A phenylalanine on one of the target's helices lies amid a nonpolar patch fringed with arginines, and both of the minibinder's first two helices rest against it. The target is a periplasmic heavy metal sensor from a Gemmatimonadales bacterium.

Target sequence: MRKSYILYLVLVLGPFGLANAQRPDTTSARADSLRTQIEERFASRAQETMGLTDDQTAKLRATSQQFSGRRGQLRDRKMRLREALTSQLQPGVAANQDSVARLTDAMIELRLAEAQLSRDEIKEQSRFLTPVQRAQLYVMRERFAHRVKEVHGHRGEMGRHHGGHRGEMDGRQPERPRSRQRPPTSQ

Starting binder: MDFFDYFEEHEEYYVKYLEKFAKKNGLSYETVVDIFFEFAVSDNPFFGSDAKSDFEKALKKAK

Predicted starting complex, target first:
Amino acid sequence: MRKSYILYLVLVLGPFGLANAQRPDTTSARADSLRTQIEERFASRAQETMGLTDDQTAKLRATSQQFSGRRGQLRDRKMRLREALTSQLQPGVAANQDSVARLTDAMIELRLAEAQLSRDEIKEQSRFLTPVQRAQLYVMRERFAHRVKEVHGHRGEMGRHHGGHRGEMDGRQPERPRSRQRPPTSQ
Amino acid sequence: MDFFDYFEEHEEYYVKYLEKFAKKNGLSYETVVDIFFEFAVSDNPFFGSDAKSDFEKALKKAK
Repeated sequence: MRKSYILYLVLVLGPFGLANAQRPDTTSARADSLRTQIEERFASRAQETMGLTDDQTAKLRATSQQFSGRRGQLRDRKMRLREALTSQLQPGVAANQDSVARLTDAMIELRLAEAQLSRDEIKEQSRFLTPVQRAQLYVMRERFAHRVKEVHGHRGEMGRHHGGHRGEMDGRQPERPRSRQRPPTSQ
Repeated sequence: MDFFDYFEEHEEYYVKYLEKFAKKNGLSYETVVDIFFEFAVSDNPFFGSDAKSDFEKALKKAK
């Protein structure tokens, strides 16, 4: 961990500055902070290891925030569609055939929108990154995603699922990593 | 597909996971997040067979 002394300095100072300004201890607020911190670290690491200029790094930060926001919107829509479809398919419910057809069509359109969003992000990054820089970023992001997925999926974490069924989300919990069946296959 | 979709879809799991390790190791949450990031992006082939165990080793080195 040869870069750890710089990492230690940043880590020691960062919590004190943030803790006083934002101490909401809800899981949702921390999830937003985690995403922001990870995206900032990606931009800083890319600058250090891929030779980004300050201008390229600023554009990467802005692009990352923009597309992270758009992914969140699609994720929220996906959850709503899944919930609505699940409600139609519950035992004892006389499903509305037209509604089920529209929900299924909307889920297909959502998958298309997700693919288009990924392509759009690549196009936007290509406007200010060289092809080599873009490939290096791609590999680093892929490695991150792969390893964090392995942390969640392979060694059974206690926080997984917690039963997860109290009638109807009586707690109104934010999306927990219920892991959507813990897919063992890649997504 | 989007490599961040899985992480972002399960962010609350990772928050809880990292909070547990921050408490267990006497480190701030933000410190653990940064170590987690370094673990996750490292190209060190030494990290390999058990990602969770490798992350825990990285945490111990930070203390």

Every structure and every gain or loss of binding here is computed, with no measurement to confirm it. Each mutant is built on, and compared with, the current lead, initially the starting binder.

Q: Is the predicted effect of Tyr14 to Ser with Phe36 to His on affinity enhancing, neutral or detrimental?

A: Strongly detrimental. The original rings, one from each helix, meet target Val148, and Tyr14 also hydrogen-bonds to its backbone. The mutant cannot be placed reliably on the target, perhaps because the more polar replacements cover that valine poorly.

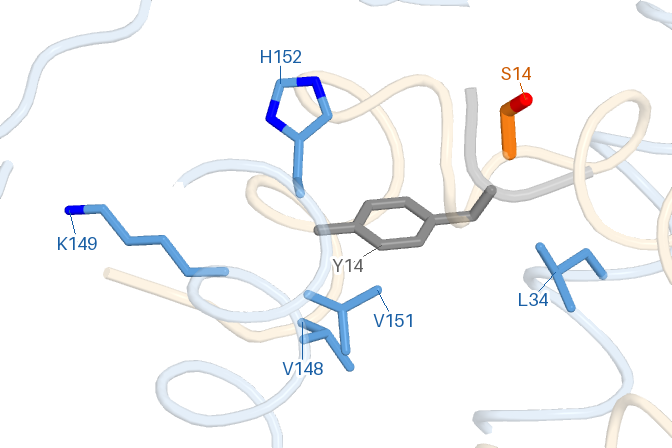
Tyr14 to Ser near target Val148 and His152, overlaid on the earlier pose, with the old side chain gray, the new one orange and target residues blue. Only one of the repeated predictions is pictured each time, with dashes for its possible hydrogen bonds; a bond that most other predictions lack is treated as absent in the text.

Q: Do Glu30 to Gln and Ser42 to Ala leave modelled binding intact?

A: No, they impair it. Binder residue 30 still hydrogen-bonds to target Gln37, but the backbone of loop residue 42 switches from target Arg147 to Arg143. The binder shifts and loses some packing against target Val148, Gln37 and Met140, which may explain the decline.

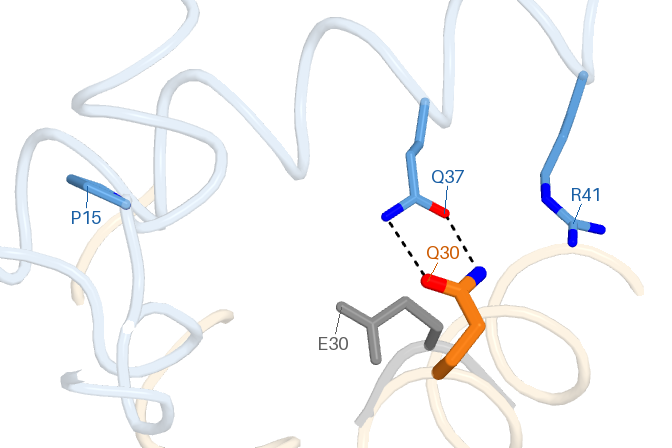
Glu30 to Gln beside target Gln37 and Arg41.

Q: Do Phe3 to Tyr and Glu11 to Lys improve predicted recognition of the target?

A: Yes, recognition improves. In the opening loop, Tyr3 hydrogen-bonds to target Glu39 and Arg141 and trades packing on Tyr138 for Phe42. Lys11 stays against target Ala31 but gives up the glutamate's salt bridge to Arg35. Either substitution could be responsible, and both enter the current lead.

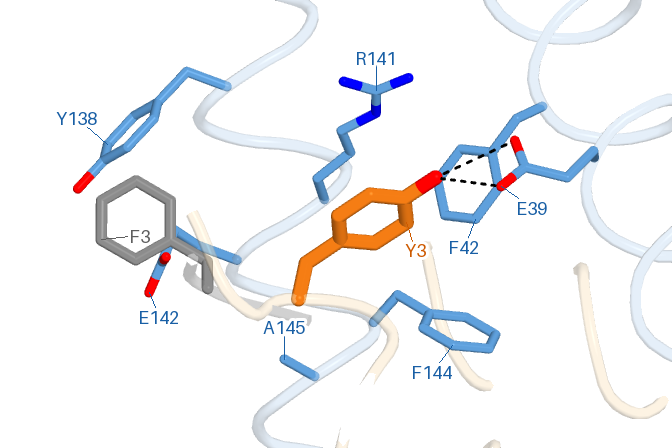
Phe3 to Tyr among target Glu39, Phe42 and Arg141.

Q: With Phe4 to Trp, Phe7 to Gln and Asp43 to Tyr, is computed binding stronger or weaker?

A: Much weaker. Phe7 lies against target Leu34, Ile38, Phe144 and Val148, whereas Gln7 finds no lasting partner, plausibly because an amide suits that oily surface poorly. Tyr43 forfeits a salt bridge to target Arg143, and the binder docks differently, moving residue 4 from target Arg35 and Ile38 to Phe42 and Arg45.

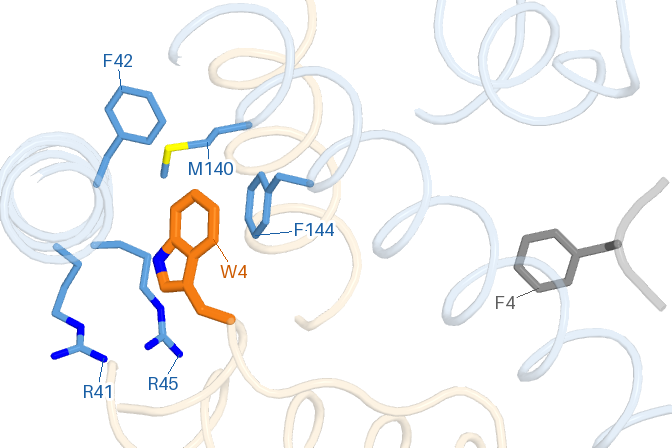
Phe4 to Trp near target Phe42, Arg45 and Phe144.

Q: Are Phe4 to Met, Glu38 to Asp and Pro45 to Leu expected to increase affinity?

A: Yes, an increase is expected. Flexible Met4 preserves the ring's contacts with target Arg35, Ile38 and Phe144. The shorter Asp38 keeps the salt bridge to target Arg45 but not Arg41. Leu45 gains a backbone hydrogen bond to target Arg147, possibly because removing proline frees the loop. All three carry forward, their separate contributions unknown.

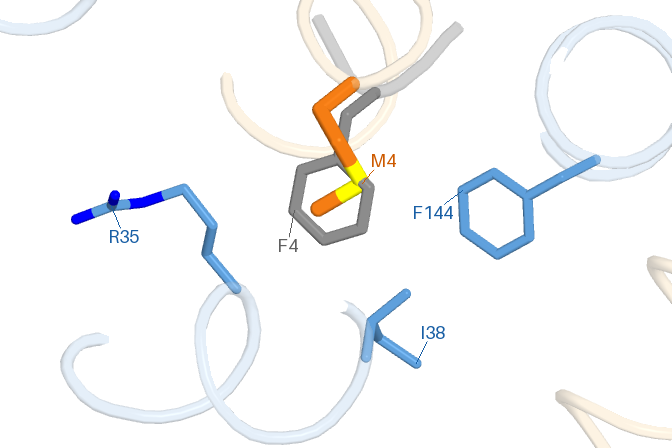
Phe4 to Met against target Arg35, Ile38 and Phe144.

Q: How would you classify Asp2 to His with Phe7 to Leu for predicted affinity: enhancing, neutral or detrimental?

A: Enhancing. Asp2 pairs with target Arg71 but sits near the like charge of target Glu121. His2 surrenders the salt bridge and hydrogen-bonds to that glutamate, probably relieving repulsion. Leu7 no longer reaches target Phe144 yet still covers Leu34, Ile38 and Val148. This mutant becomes the current lead.

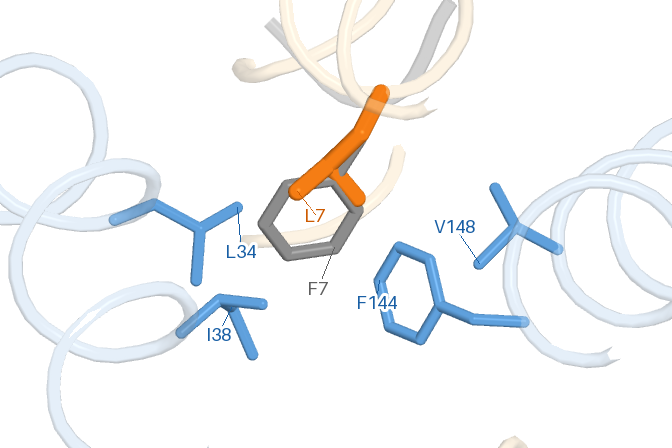
Phe7 to Leu among target Leu34, Ile38, Phe144 and Val148.

Q: Does modelled binding stay intact after His10 to Asn, Lys11 to Leu and Ala40 to Ser?

A: No, it suffers. In the current lead, Lys11 forms a salt bridge with target Asp32, which leucine cannot replace by touching target Leu34. Asn10 and Ser40 retain their respective target partners, His152 and Phe144, so the lost charge is a reasonable suspect.

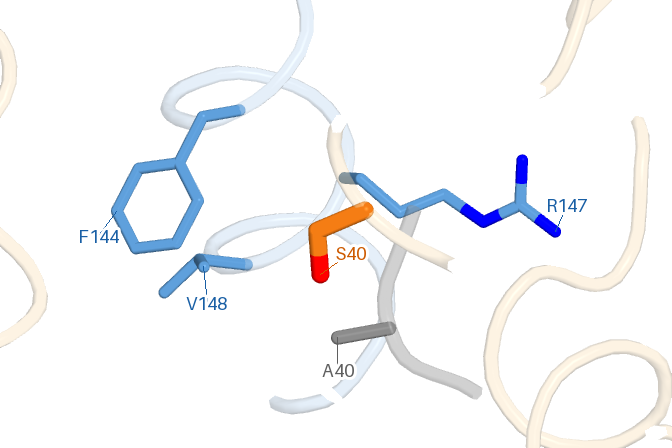
Ala40 to Ser near target Phe144, Arg147 and Val148.

Q: Do Tyr6 to Val, Lys11 to Leu and Ala40 to Ser confer better predicted recognition?

A: No, recognition worsens sharply. The bridge to target Asp32 disappears again, and the short Val6 loses tyrosine's packing and hydrogen bond with target His152. New hydrogen bonds, including one between the backbones of Ser40 and target Phe144, apparently fail to compensate.

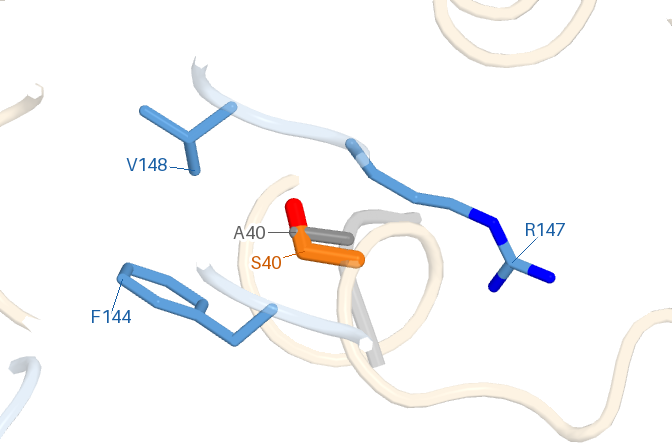
Ala40 to Ser beside target Phe144 and Arg147.

Q: Which word fits computed binding with just Tyr6 to Val and Ala40 to Ser: stronger or weaker?

A: Weaker. Val6 touches target Val148 in place of Lys149 and His152, while Ser40 adds contact with target Arg147. The decline is smaller than when binder Lys11 is also replaced, suggesting that the lysine contributes.

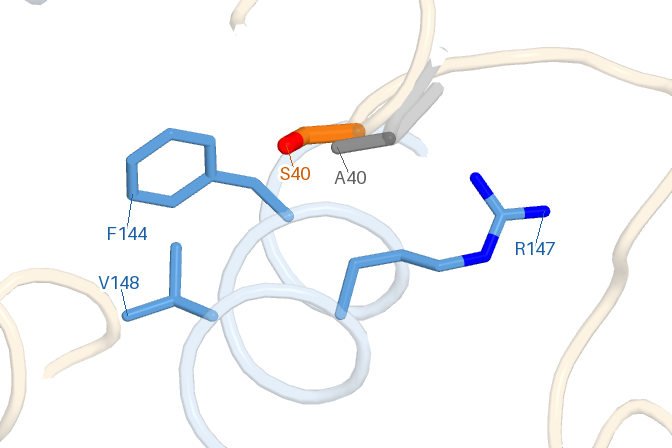
Ala40 to Ser with target Phe144, Arg147 and Val148.

Q: Should we expect higher affinity from Lys11 to Leu with Ala40 to Ser?

A: No, a decrease is expected. Leu11 again exchanges the bridge to target Asp32 for packing on Leu34, and binder Lys16 and Glu19 let go of target Thr27. The penalty is milder than with Tyr6 to Val included, so the losses at binder positions 6 and 11 seem to accumulate.

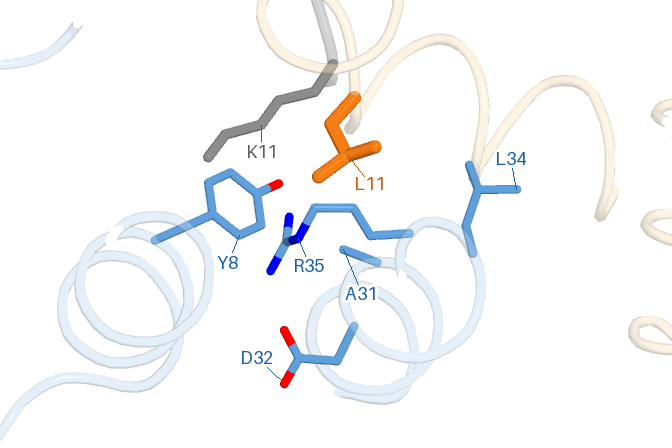
Lys11 to Leu near target Ala31, Asp32 and Leu34.

Q: Are Tyr17 to Phe and Ala51 to Glu together enhancing, neutral or detrimental for predicted affinity?

A: Neutral. Either ring at position 17 rests on target Val151, so the hydroxyl appears dispensable. Position 51, in the binder's third helix, has no consistent target contact before or after. The current lead is retained.

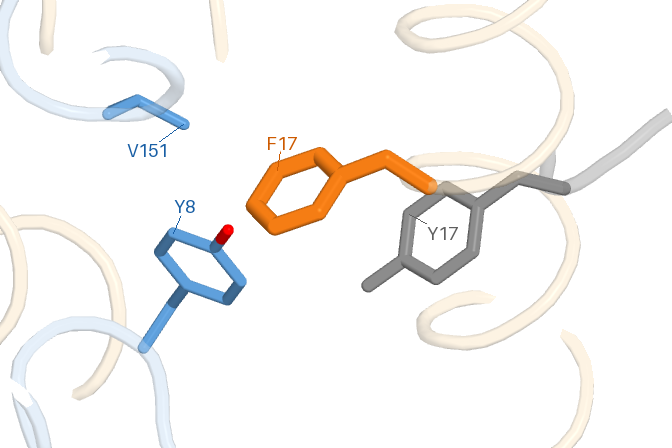
Tyr17 to Phe beside target Val151.

Q: Do Tyr6 to Leu, Leu7 to Glu and Glu8 to Arg leave modelled binding intact?

A: No, they impair it severely. No trustworthy docking emerges, so we can only infer from the old contacts. Glu7 would bring charge to target Leu34, Ile38 and Val148, while Arg8 would face target Arg35 and Arg75, formerly its salt-bridge partners, with like charge. Leu6 also lacks a hydroxyl to offer target His152.

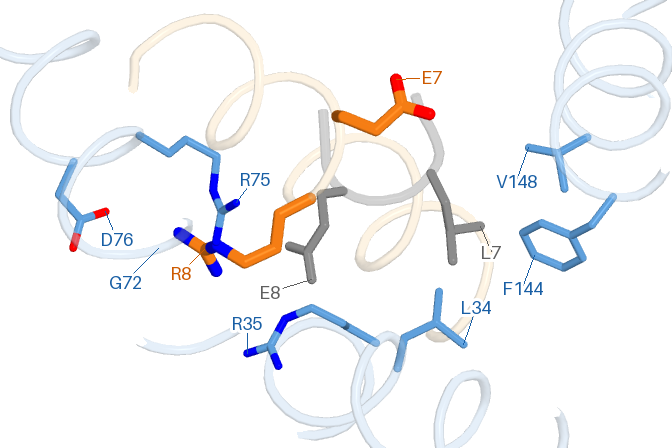
Leu7 to Glu and Glu8 to Arg, overlaid on the earlier pose, near target Leu34, Arg35, Arg75 and Val148.

Q: Is the target predicted to be better recognized after Tyr13 to Ala and Val41 to Tyr?

A: No, recognition worsens. Ala13 only grazes target His152, where the ring had rested. The bulkier Tyr41 gains a hydrogen bond to target Thr49 but loses valine's packing on target Phe144 and backbone bond to Arg143. Either site could account for the cost.

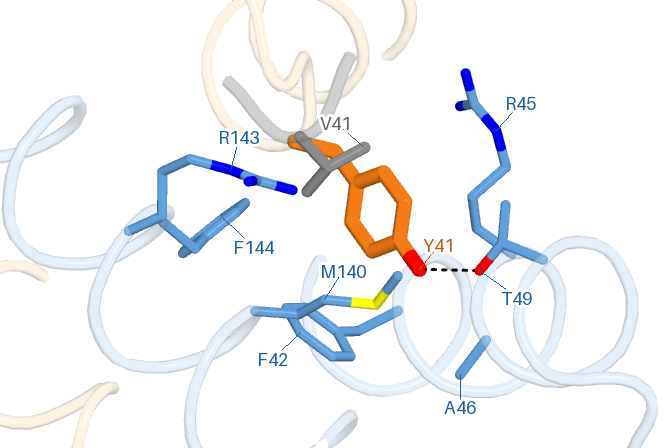
Val41 to Tyr among target Phe42, Thr49, Met140 and Phe144.

Q: Stronger or weaker: what is the binding prediction for Tyr14 to Phe with Ala40 to Ser?

A: Neither; it is about equal, and the current lead stays. Phe14 loses the hydrogen bond to target Val148 but keeps packing there and on Val151, suggesting that the ring matters more than the hydroxyl. Ser40 remains on target Phe144 and adds a backbone bond. Unless the two effects cancel, serine is tolerated, which points to its companion substitutions in the earlier declines.

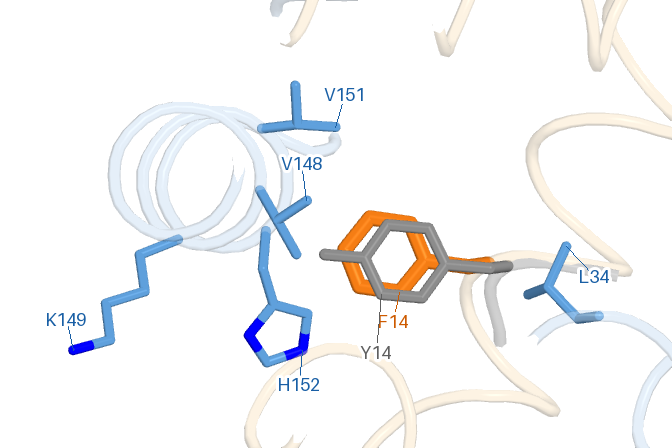
Tyr14 to Phe against target Val148, Val151 and His152.

Q: Is Tyr3 to Phe with Glu12 to Ala expected to raise affinity?

A: No, affinity is expected to fall. Phe3 keeps target Phe42 and Arg141 and adds Phe144, while Ala12 loses only a glancing contact with target Ala31. Binder Val15 and Lys16 slip off target Thr27, but the contacts at the substituted positions do not explain the result.

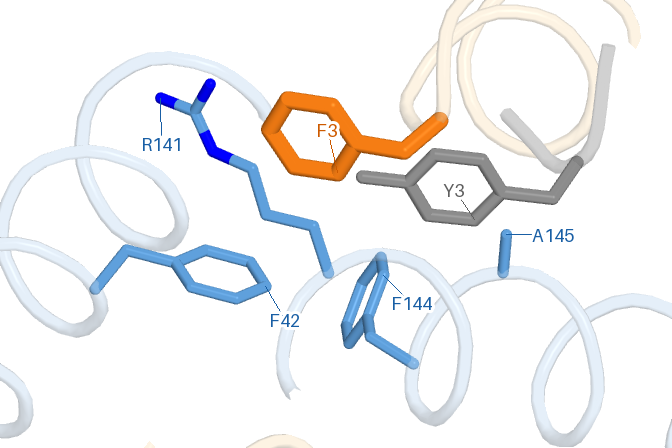
Tyr3 to Phe near target Phe42, Arg141 and Phe144.

Q: Would you call Tyr13 to Met with Ala40 to Tyr enhancing, neutral or detrimental for computed affinity?

A: Strongly detrimental. Met13 still touches target His152, and Tyr40 spreads from target Phe144 onto Arg147, Val148 and Val151. Meanwhile, binder Met4, Phe36 and Glu30 lose their respective holds on target Phe144, Val148 and Arg41. The large ring probably crowds a space suited to a small residue.

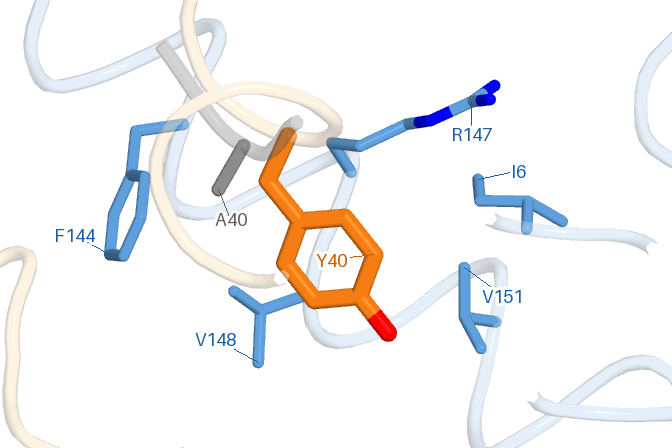
Ala40 to Tyr among target Phe144, Arg147, Val148 and Val151.

The best design overall, predicted to bind far better than the start, carries Asp2 to His, Phe3 to Tyr, Phe4 to Met, Phe7 to Leu, Glu11 to Lys, Glu38 to Asp and Pro45 to Leu.

Final binder: MHYMDYLEEHKEYYVKYLEKFAKKNGLSYETVVDIFFDFAVSDNLFFGSDAKSDFEKALKKAK

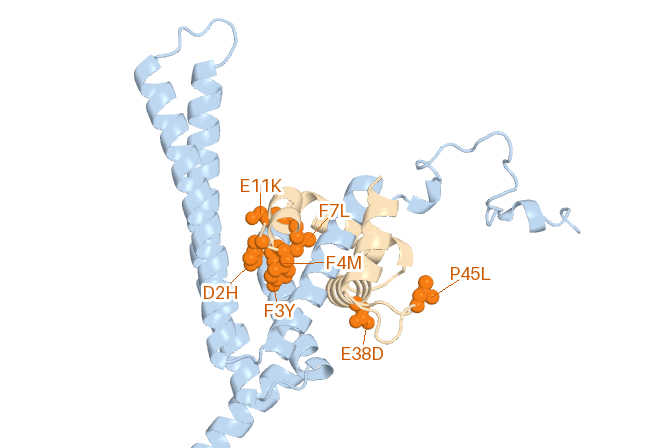
The final complex, with the target pale blue, the binder pale orange and side chains that differ from the start as orange spheres.

What does this target want from a binder? The predictions favor nonpolar cover for target Leu34, Ile38, Phe42, Phe144 and Val148, supplied by binder Met4, Leu7, Phe36, Phe37 and Val41, with a small side chain at position 40. They also favor aromatic rings at binder positions 6, 13, 14 and 17, along the target stretch from Val148 to His152. The hydroxyls at 14 and 17 look optional, while tyrosine remains the safer choice at 3 and 6.

Around that core, the favored design complements the target's charges. Binder acids at 8, 19, 30, 34 and 38 meet target arginines, binder Lys11 meets target Asp32, and binder His2 hydrogen-bonds to target Glu121. Because the substitutions come in groups, these preferences are inferences, but the predictions argue against polar residues at binder position 7, positive charge at 8, leucine at 11, small replacements for the rings at 6, 13 and 14, and bulky rings at 40 or 41.